Client: This site on a bacterial HU family DNA-binding protein mixes positively charged arginines and lysines with exposed nonpolar side chains. How does a binder accommodate both?

The target is: MNKRELVEAVCEQLQTTKTAAEETVNVVLKAVQEGVKADGQVSVAGFGTWNLRQRAARTGRNPQTGEPMQIKASTSVGFKPAKAWKDSLN

The starting minibinder, 89 residues long, is: MSIEDLSRGERRELYRAARRIVRRRFRRVLRAGDLRLMIIAKNALERGLDEVDMIGDPLAEGLYFQMETYAIYLKQLIPEMLRRRLERQ

A model of the two together, with the target as the first chain:
């Protein structure tokens, strides 16, 4: 299922236009992205939790020569499904 | 058995064992000097980084840094080896 198909599913359930359904989906997804960036976490009971993961820049070691090696800062987002959701899949 | 069922000490041992395996396999890739094998190893390390990150266990941070360092090193080495190969033709 891609985004277009998700929007179509929302459209059918809400009995609205595809444009309104797409806007609704976009607003929800944007709010999650902004909440993760601002607060480091978005948690939706019964659904799951998004967590921001940040790793500072650091000096590593070249695994062949042992010389200093610069590793850039990185950011990632993880998602953990709620237990209720995981249980429903079994 | 899932990682959630393991004690803190058991998880430490799991991640230490994984680090030894990753180091051993990485050293074999470097010794082989094979460009294709290095590309395969880089892609495998990148997938492994995503998996370790999804676990989200602070005890795995050392493993994550090790794999990340190895992947970055291969990303730098692969273009250099390709350039050297083309210069010999």
């Amino acid at each position: 299922m891609n985004k277009r198909e998700l929007v179509e599913a929302v459209c059918e359930q809400l009995q609205t236009t595809k444009t309104a359904a797409e806007e609704t989906v976009n607003v929800v997804l944007k709010a999650v992205q902004e909440g993760v960036k601002a607060d480091g976490q978005v948690s939706v009971a019964g659904f799951g939790t998004w967590n921001l993961r940040q790793r500072a820049a650091r000096t590593g070691r070249n695994p062949q020569t042992g010389e200093p090696m610069q590793i850039k800062a990185s950011t990632s987002v993880g998602f953990k499904p709620a237990k209720a959701w995981k249980d429903s899949l079994n | 058995m899932s990682i959630e069922d393991l004690s803190r000490g058991e998880r430490r041992e799991l991640y230490r064992a994984a680090r030894r395996i990753v180091r051993r396999r990485f050293r074999r890739v470097l010794r082989a000097g094979d460009l294709r094998l290095m590309i395969i190893a880089k892609n495998a390390l990148e997938r492994g980084l995503d998996e370790v990150d999804m676990i989200g266990d602070p005890l795995a941070e050392g493993l994550y840094f090790q794999m990340e360092t190895y992947a970055i090193y291969l990303k730098q080495l692969i273009p250099e080896m390709l350039r050297r190969r083309l210069e010999r033709q």

Consultant: Initially, binder Asp53, Glu61 and Glu68 form salt bridges with target arginines, while helix 3 lies against target Pro63, Met69 and Ile71. All structures and binding outcomes here are computed predictions, not measurements. Each candidate carries substitutions in the baseline, the best binder so far, and is compared with it.

Client: If the baseline acquires p.Met54Trp and p.Ile72Leu, which way does binding move?

Consultant: Sharply downward, the prediction says. In the baseline, Met54 on helix 2 grazes target Arg53 and Lys80, while Ile72 on helix 3 meets target Met69 and Ile71. The candidate has no reliable modelled position, so neither substitution can be singled out.

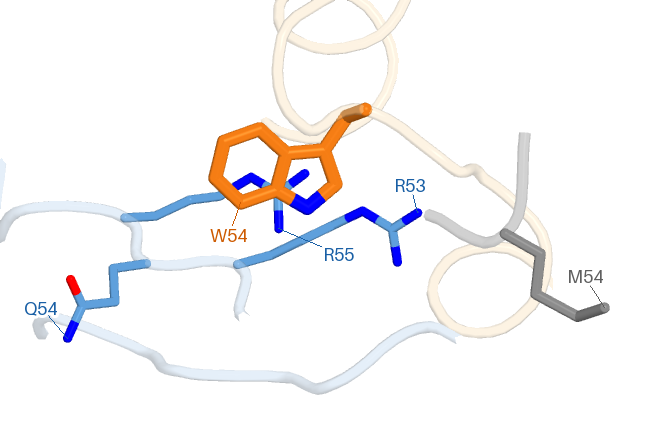
Binder p.Met54Trp is overlaid on the baseline pose near target Arg53 and Arg55, with the old side chain gray, the new orange and target residues blue. In every panel, a dashed line is a polar contact in that particular model; some don't hold up in repeat predictions, and the text doesn't count them.

Client: What's the binding outcome of p.Tyr70Arg?

Consultant: No meaningful shift is predicted, so Tyr70 stays. Both side chains rest against target Pro63 from helix 3, and binder Phe65 adds contact with target Gly60. Position 70 apparently does not require a ring.

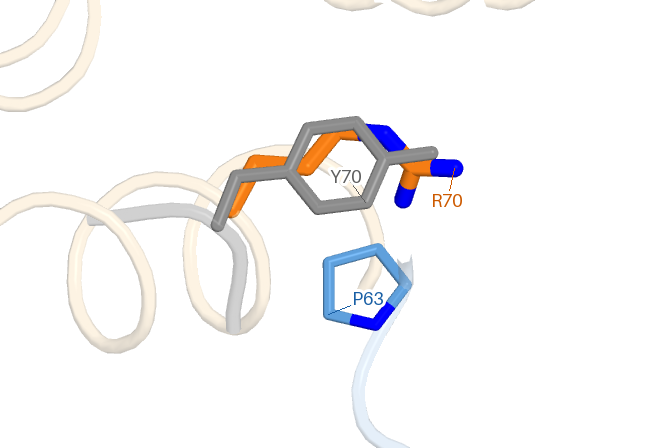
Binder p.Tyr70Arg is shown beside target Pro63.

Client: Would p.Phe65Glu with p.Glu68Val count as affinity-maturing?

Consultant: No, predicted affinity erodes. On helix 3, Phe65 lies against target Arg58, while Glu68 pairs with that arginine and touches target Ile71. The new arrangement is uncertain, but relocating the acid seems not to compensate for losing both side chains.

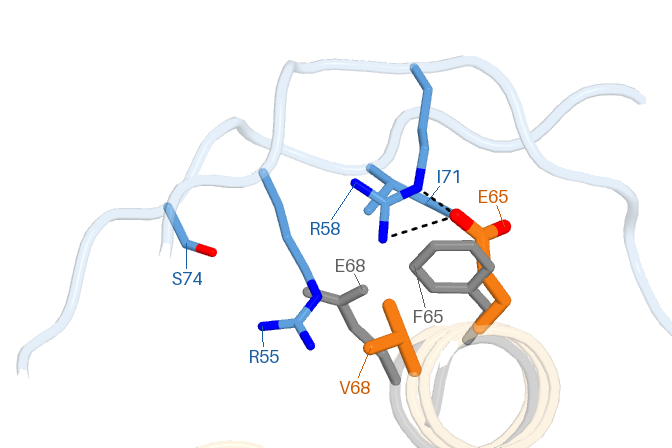
Binder p.Phe65Glu and p.Glu68Val appear with target Arg58 and Ile71.

Client: Do p.Glu61Ala and p.Phe65Trp give the target a stronger partner?

Consultant: No, a weaker one is expected. Alanine cannot keep Glu61's salt bridge from helix 3 to target Arg55, and tryptophan enlarges the ring beside target Arg58. Either could matter, and no dependable structure separates them.

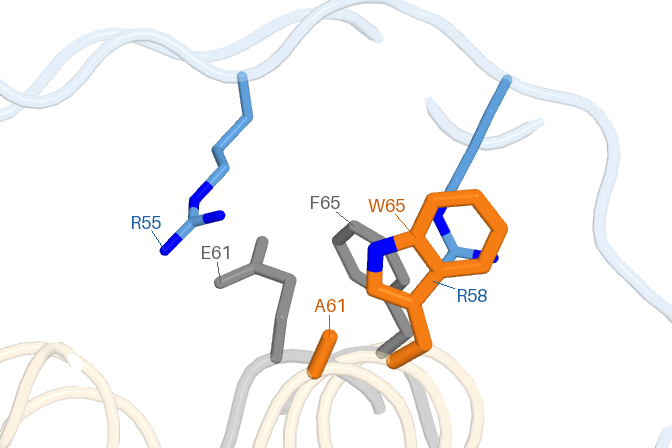
Binder p.Glu61Ala and p.Phe65Trp appear with target Arg55 and Arg58.

Client: Do p.Met54Val and p.Glu61Gln tend to improve or spoil binding?

Consultant: They spoil predicted binding badly. Valine shortens a side chain that only brushes the target, and glutamine removes the charge paired with target Arg55. That charge loss is a plausible cause, but it is not isolated, and the new contacts are uncertain.

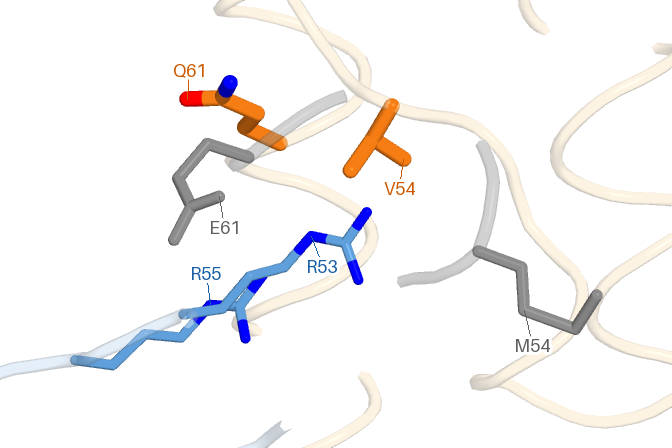
Binder p.Met54Val and p.Glu61Gln are overlaid on the baseline pose near target Arg53 and Arg55.

Client: Is p.Glu68Asp enhancing, neutral or detrimental for affinity?

Consultant: Detrimental, as modelled. Aspartate keeps the charge but is one carbon shorter, so it may fall short of target Arg58 and Ile71. Without a trustworthy placement, that remains an inference.

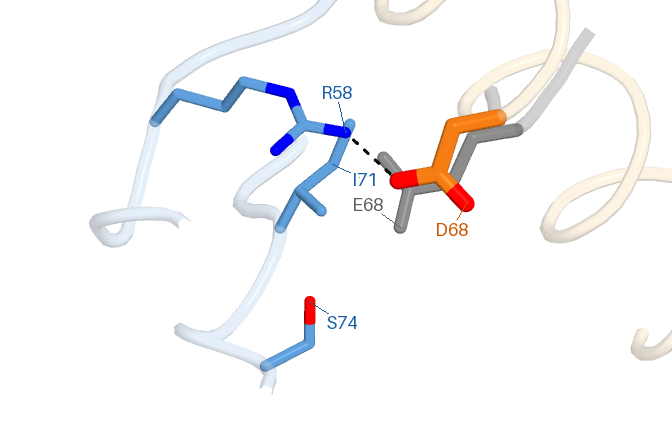
Binder p.Glu68Asp is shown with target Arg58, Ile71 and Ser74.

Client: Suppose the baseline takes p.Phe26Met and p.Met54His. Where does binding go?

Consultant: Upward in the prediction, and both are carried forward. Met26 on helix 1 keeps phenylalanine's contact with target Pro63, while His54 trades methionine's glancing contacts for nothing stable. Binder Leu30, Phe65 and Thr69 newly reach target Pro63, Gly60 and Ile71, respectively. The helices may settle more snugly, though neither substitution earns sole credit.

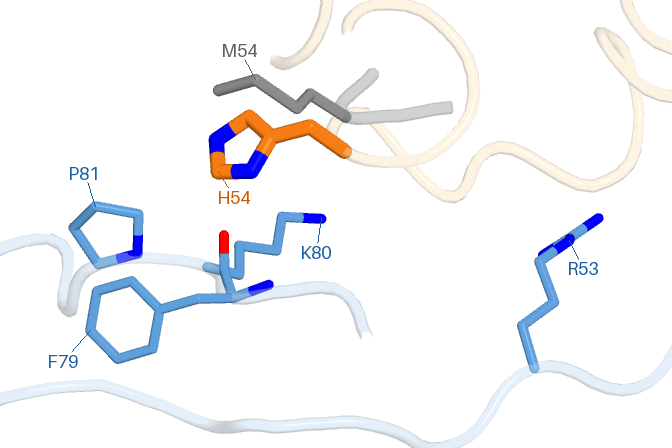
Binder p.Met54His is shown with target Arg53, Phe79 and Lys80.

Client: What happens to binding with p.Asp53Leu and p.Glu61Leu?

Consultant: A large reduction is predicted. Asp53 on helix 2 pairs with target Arg53 and Arg55 and hydrogen-bonds to target Ser76, while Glu61 also engages Arg55. Leucine side chains can do none of this, which may be why no convincing complex emerges.

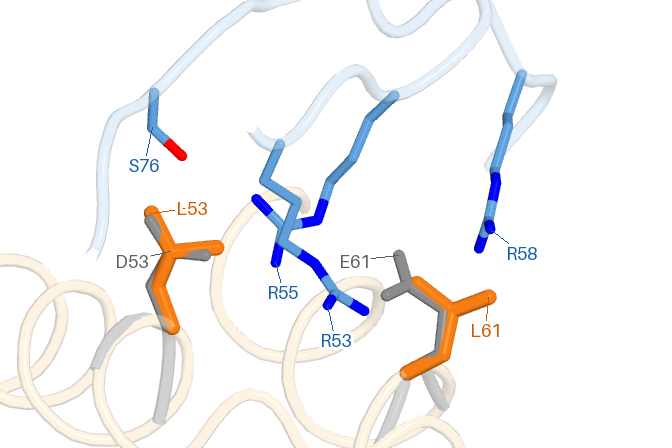
Binder p.Asp53Leu and p.Glu61Leu are overlaid on the baseline pose near target Arg53, Arg55 and Ser76.

Client: Does p.Asp50Ser mature affinity?

Consultant: Yes, computed affinity rises, and Ser50 joins the baseline. Neither residue at this helix 2 position holds a target contact, so the effect looks indirect. Binder Glu4 gains a salt bridge to target Lys80 and binder His54 meets target Gly78, while binder Asp53 exchanges its salt bridge with target Arg53 for packing.

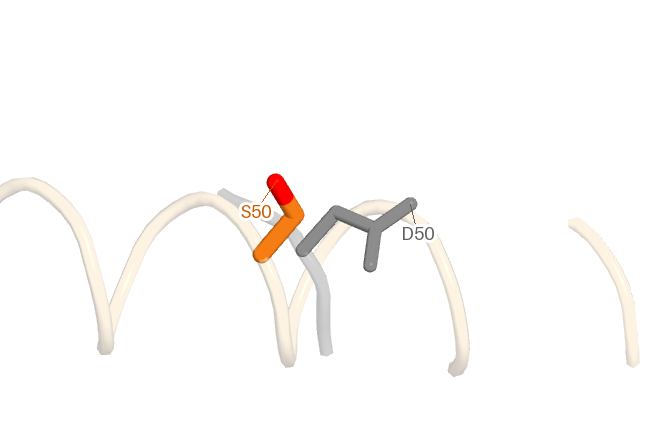
Binder p.Asp50Ser is shown with no target residue close enough to draw.

Client: Is the binder a stronger partner with p.Gly56Ala and p.Tyr64Trp?

Consultant: No, a far weaker one, by prediction. Gly56, in a binder loop, skims target Arg53, and Tyr64 on helix 3 lies against target Arg55 and hydrogen-bonds to it. Alanine could strain the loop, or tryptophan could fit poorly, but the new geometry is unresolved.

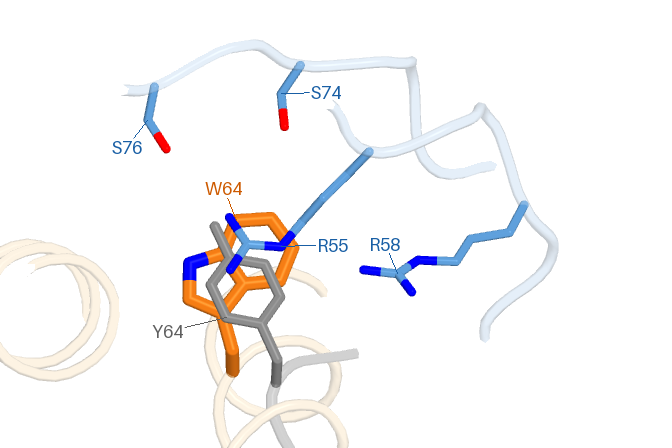
Binder p.Tyr64Trp is shown with target Arg55, Arg58, Ser74 and Ser76.

Client: Does p.Thr69Met improve binding or spoil it?

Consultant: It is predicted to spoil it severely. Threonine on helix 3 touches target Met69 and Ile71, whereas methionine leaves Ile71 and adds target Gly60 and Arg61. Despite regained salt bridges, binder Met26 and Leu30 lose target Pro63, and His54 loses target Gly78. The longer side chain may lever those contacts apart.

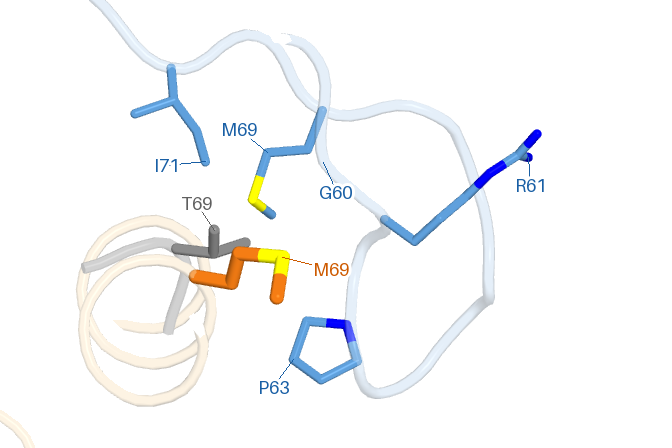
Binder p.Thr69Met is shown with target Gly60, Arg61, Met69 and Ile71.

Client: How would you classify p.His54Met?

Consultant: Detrimental to predicted affinity. Histidine now sits against target Gly78 and hydrogen-bonds to the backbone of target Phe79, while methionine merely brushes Phe79 and Lys80. This reversal isolates position 54 and suggests that its polar ring contributes in this baseline.

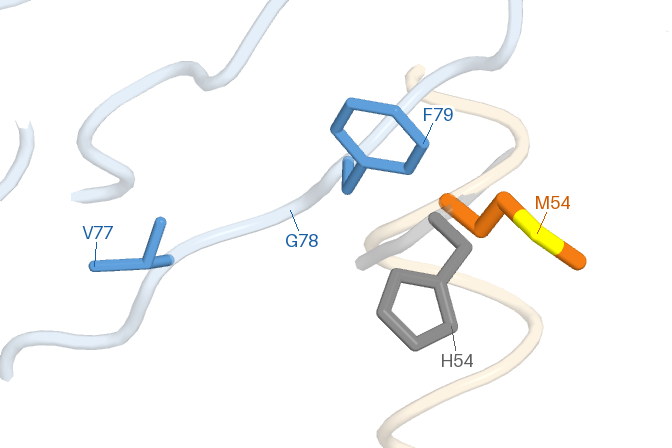
Binder p.His54Met is shown with target Val77, Gly78 and Phe79.

Client: With p.Leu30Met and p.Gly56Ala, which direction would binding take?

Consultant: Steeply downward, as computed. On helix 1, Met30 keeps leucine's contact with target Gln64 but loses Pro63, while Ala56 still skims target Arg53. Binder Glu4 and His54 lose target Lys80 and Gly78, though Asp53 regains a salt bridge. Both Ala56 candidates fare poorly, but neither tests it alone.

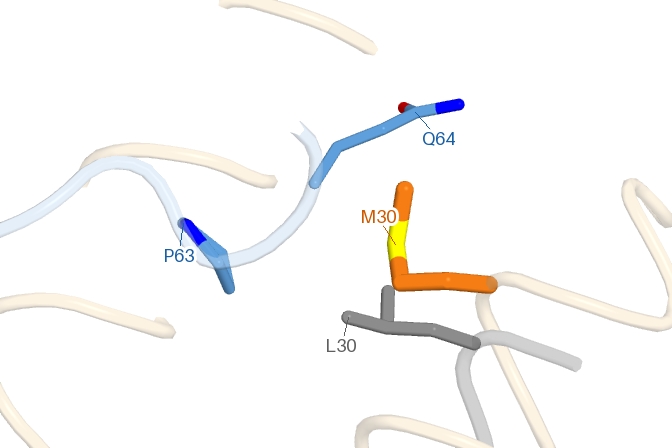
Binder p.Leu30Met is shown with target Pro63 and Gln64.

Client: What's the outcome for p.Leu77Arg with p.Glu87Arg?

Consultant: An improvement in predicted binding, and both enter the baseline. Neither helix 3 position has a lasting target contact before or after, so the contacts do not explain the gain.

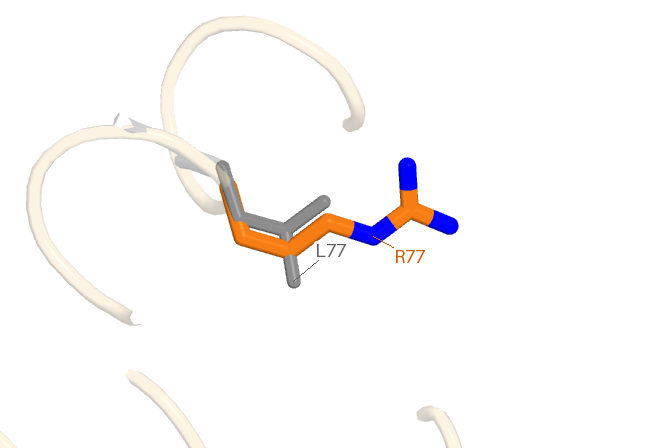
Binder p.Leu77Arg is shown with no target residue within drawing range.

Client: Would p.Phe65Gln and p.Ile72Thr mature affinity?

Consultant: No, modelled affinity erodes greatly. Phe65 spans target Arg58, Gly60 and Ile71, but glutamine keeps only Arg58, adding a backbone hydrogen bond. Thr72 retains target Met69 and loses Ile71. Reduced nonpolar coverage probably hurts, with either substitution potentially responsible.

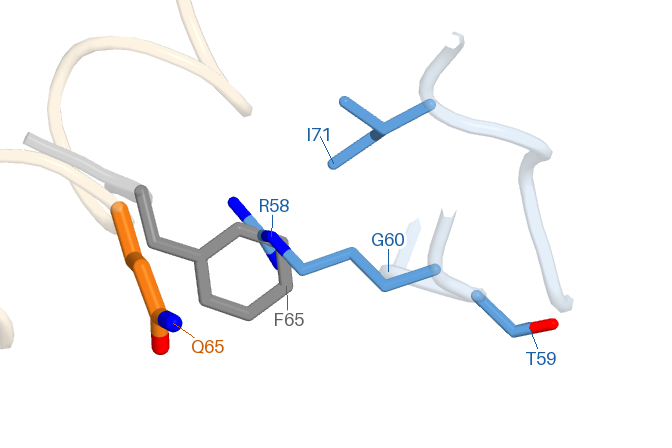
Binder p.Phe65Gln is shown with target Arg58, Gly60 and Ile71.

Client: Does p.Phe65Asp make a stronger partner than the baseline?

Consultant: No, a much weaker one is predicted. Aspartate gains a salt bridge and a backbone hydrogen bond to target Arg58 but gives up Gly60 and Ile71. Binder Glu68 also loses Ile71, and Tyr64 loses its hydrogen bond to target Arg55. Charge pairing apparently cannot replace the ring's fit.

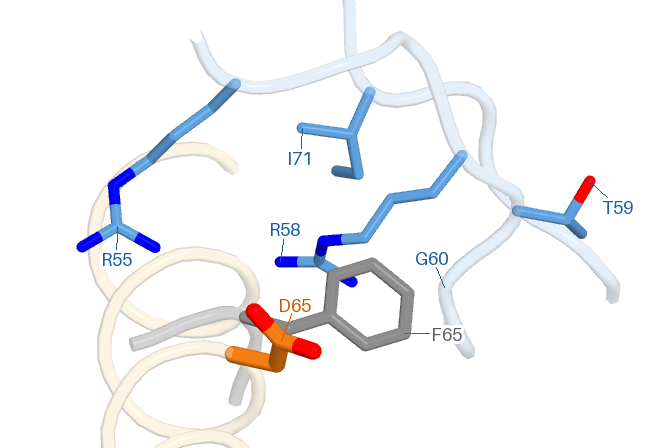
Binder p.Phe65Asp is shown with target Arg58, Gly60 and Ile71.

Client: Do p.Glu4Gln and p.Phe65Asp together help or spoil binding?

Consultant: They are expected to spoil it heavily. Glu4, in a binder loop, pairs with target Lys86 in this baseline, and glutamine loses that contact. Asp65 again trades broad packing for bonds to target Arg58. Since it causes a large drop alone, Gln4's share is unclear.

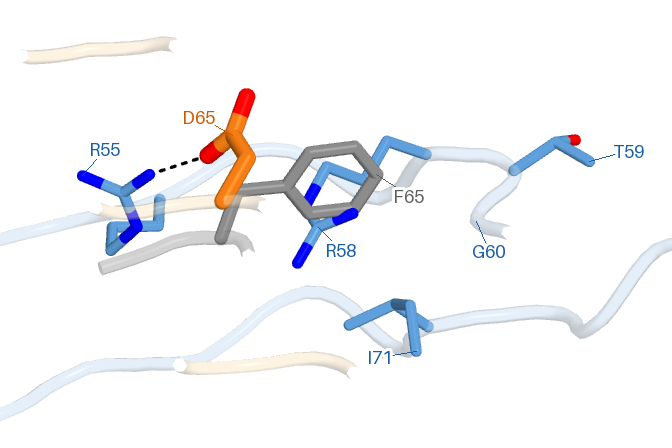
Binder p.Phe65Asp appears with target Arg55, Arg58 and Ile71.

Client: Are p.His54Met and p.Ile72Glu jointly enhancing, neutral or detrimental?

Consultant: Strongly detrimental, in the prediction. Met54 loses histidine's contact with target Gly78 and hydrogen bond to Phe79. Glu72 still touches target Met69 and Ile71, but placing a charge against nonpolar side chains probably adds to the cost.

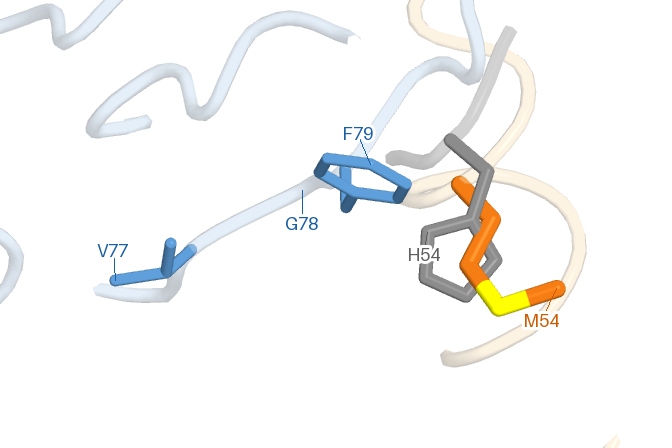
Binder p.His54Met appears beside target Val77, Gly78 and Phe79.

Client: If the baseline acquires p.Tyr73Met, where does binding move?

Consultant: Downward, by prediction. Tyr73 on helix 3 covers target Asn62, Pro63, Gln64 and Met69, and methionine misses that last residue. Binder Met26 and Leu30 also lose target Pro63, suggesting that the ring helps seat this target loop.

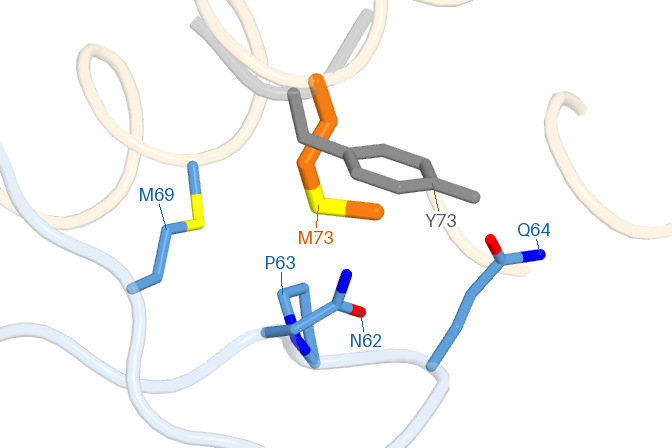
Binder p.Tyr73Met is shown with target Asn62, Pro63, Gln64 and Met69.

Client: Which design comes out best overall?

Consultant: The one carrying p.Phe26Met, p.Asp50Ser, p.Met54His, p.Leu77Arg and p.Glu87Arg. Its predicted binding is far better than the start's, and its interface is modelled with confidence.

Its sequence is: MSIEDLSRGERRELYRAARRIVRRRMRRVLRAGDLRLMIIAKNALERGLSEVDHIGDPLAEGLYFQMETYAIYLKQRIPEMLRRRLRRQ

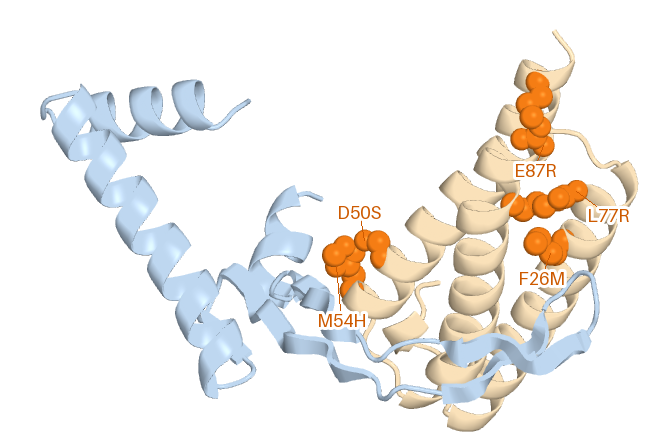
The whole final complex shows the target in pale blue and the binder in pale orange, with side chains that differ from the start as orange spheres.

Client: What does this target want from a binder?

Consultant: The predictions favor acids at binder positions 53 and 61 facing target Arg55, with Tyr64 alongside, although that evidence comes from paired substitutions. Single substitutions support histidine at 54 against the target backbone, glutamate over aspartate at 68, phenylalanine at 65, compact threonine at 69 and tyrosine at 73. Nonpolar Met26, Leu30 and Ile72 complete the binder's cover of target Pro63, Met69 and Ile71, while position 70 tolerates arginine. Away from the interface, Ser50 and the Arg77 and Arg87 pair are favored for less evident reasons.

The predictions argue against stripping the acids that face target Arg55, lengthening binder residue 69, or making positions 65 and 72 polar. Even on this positively charged target, a new salt bridge can be a poor trade for close packing.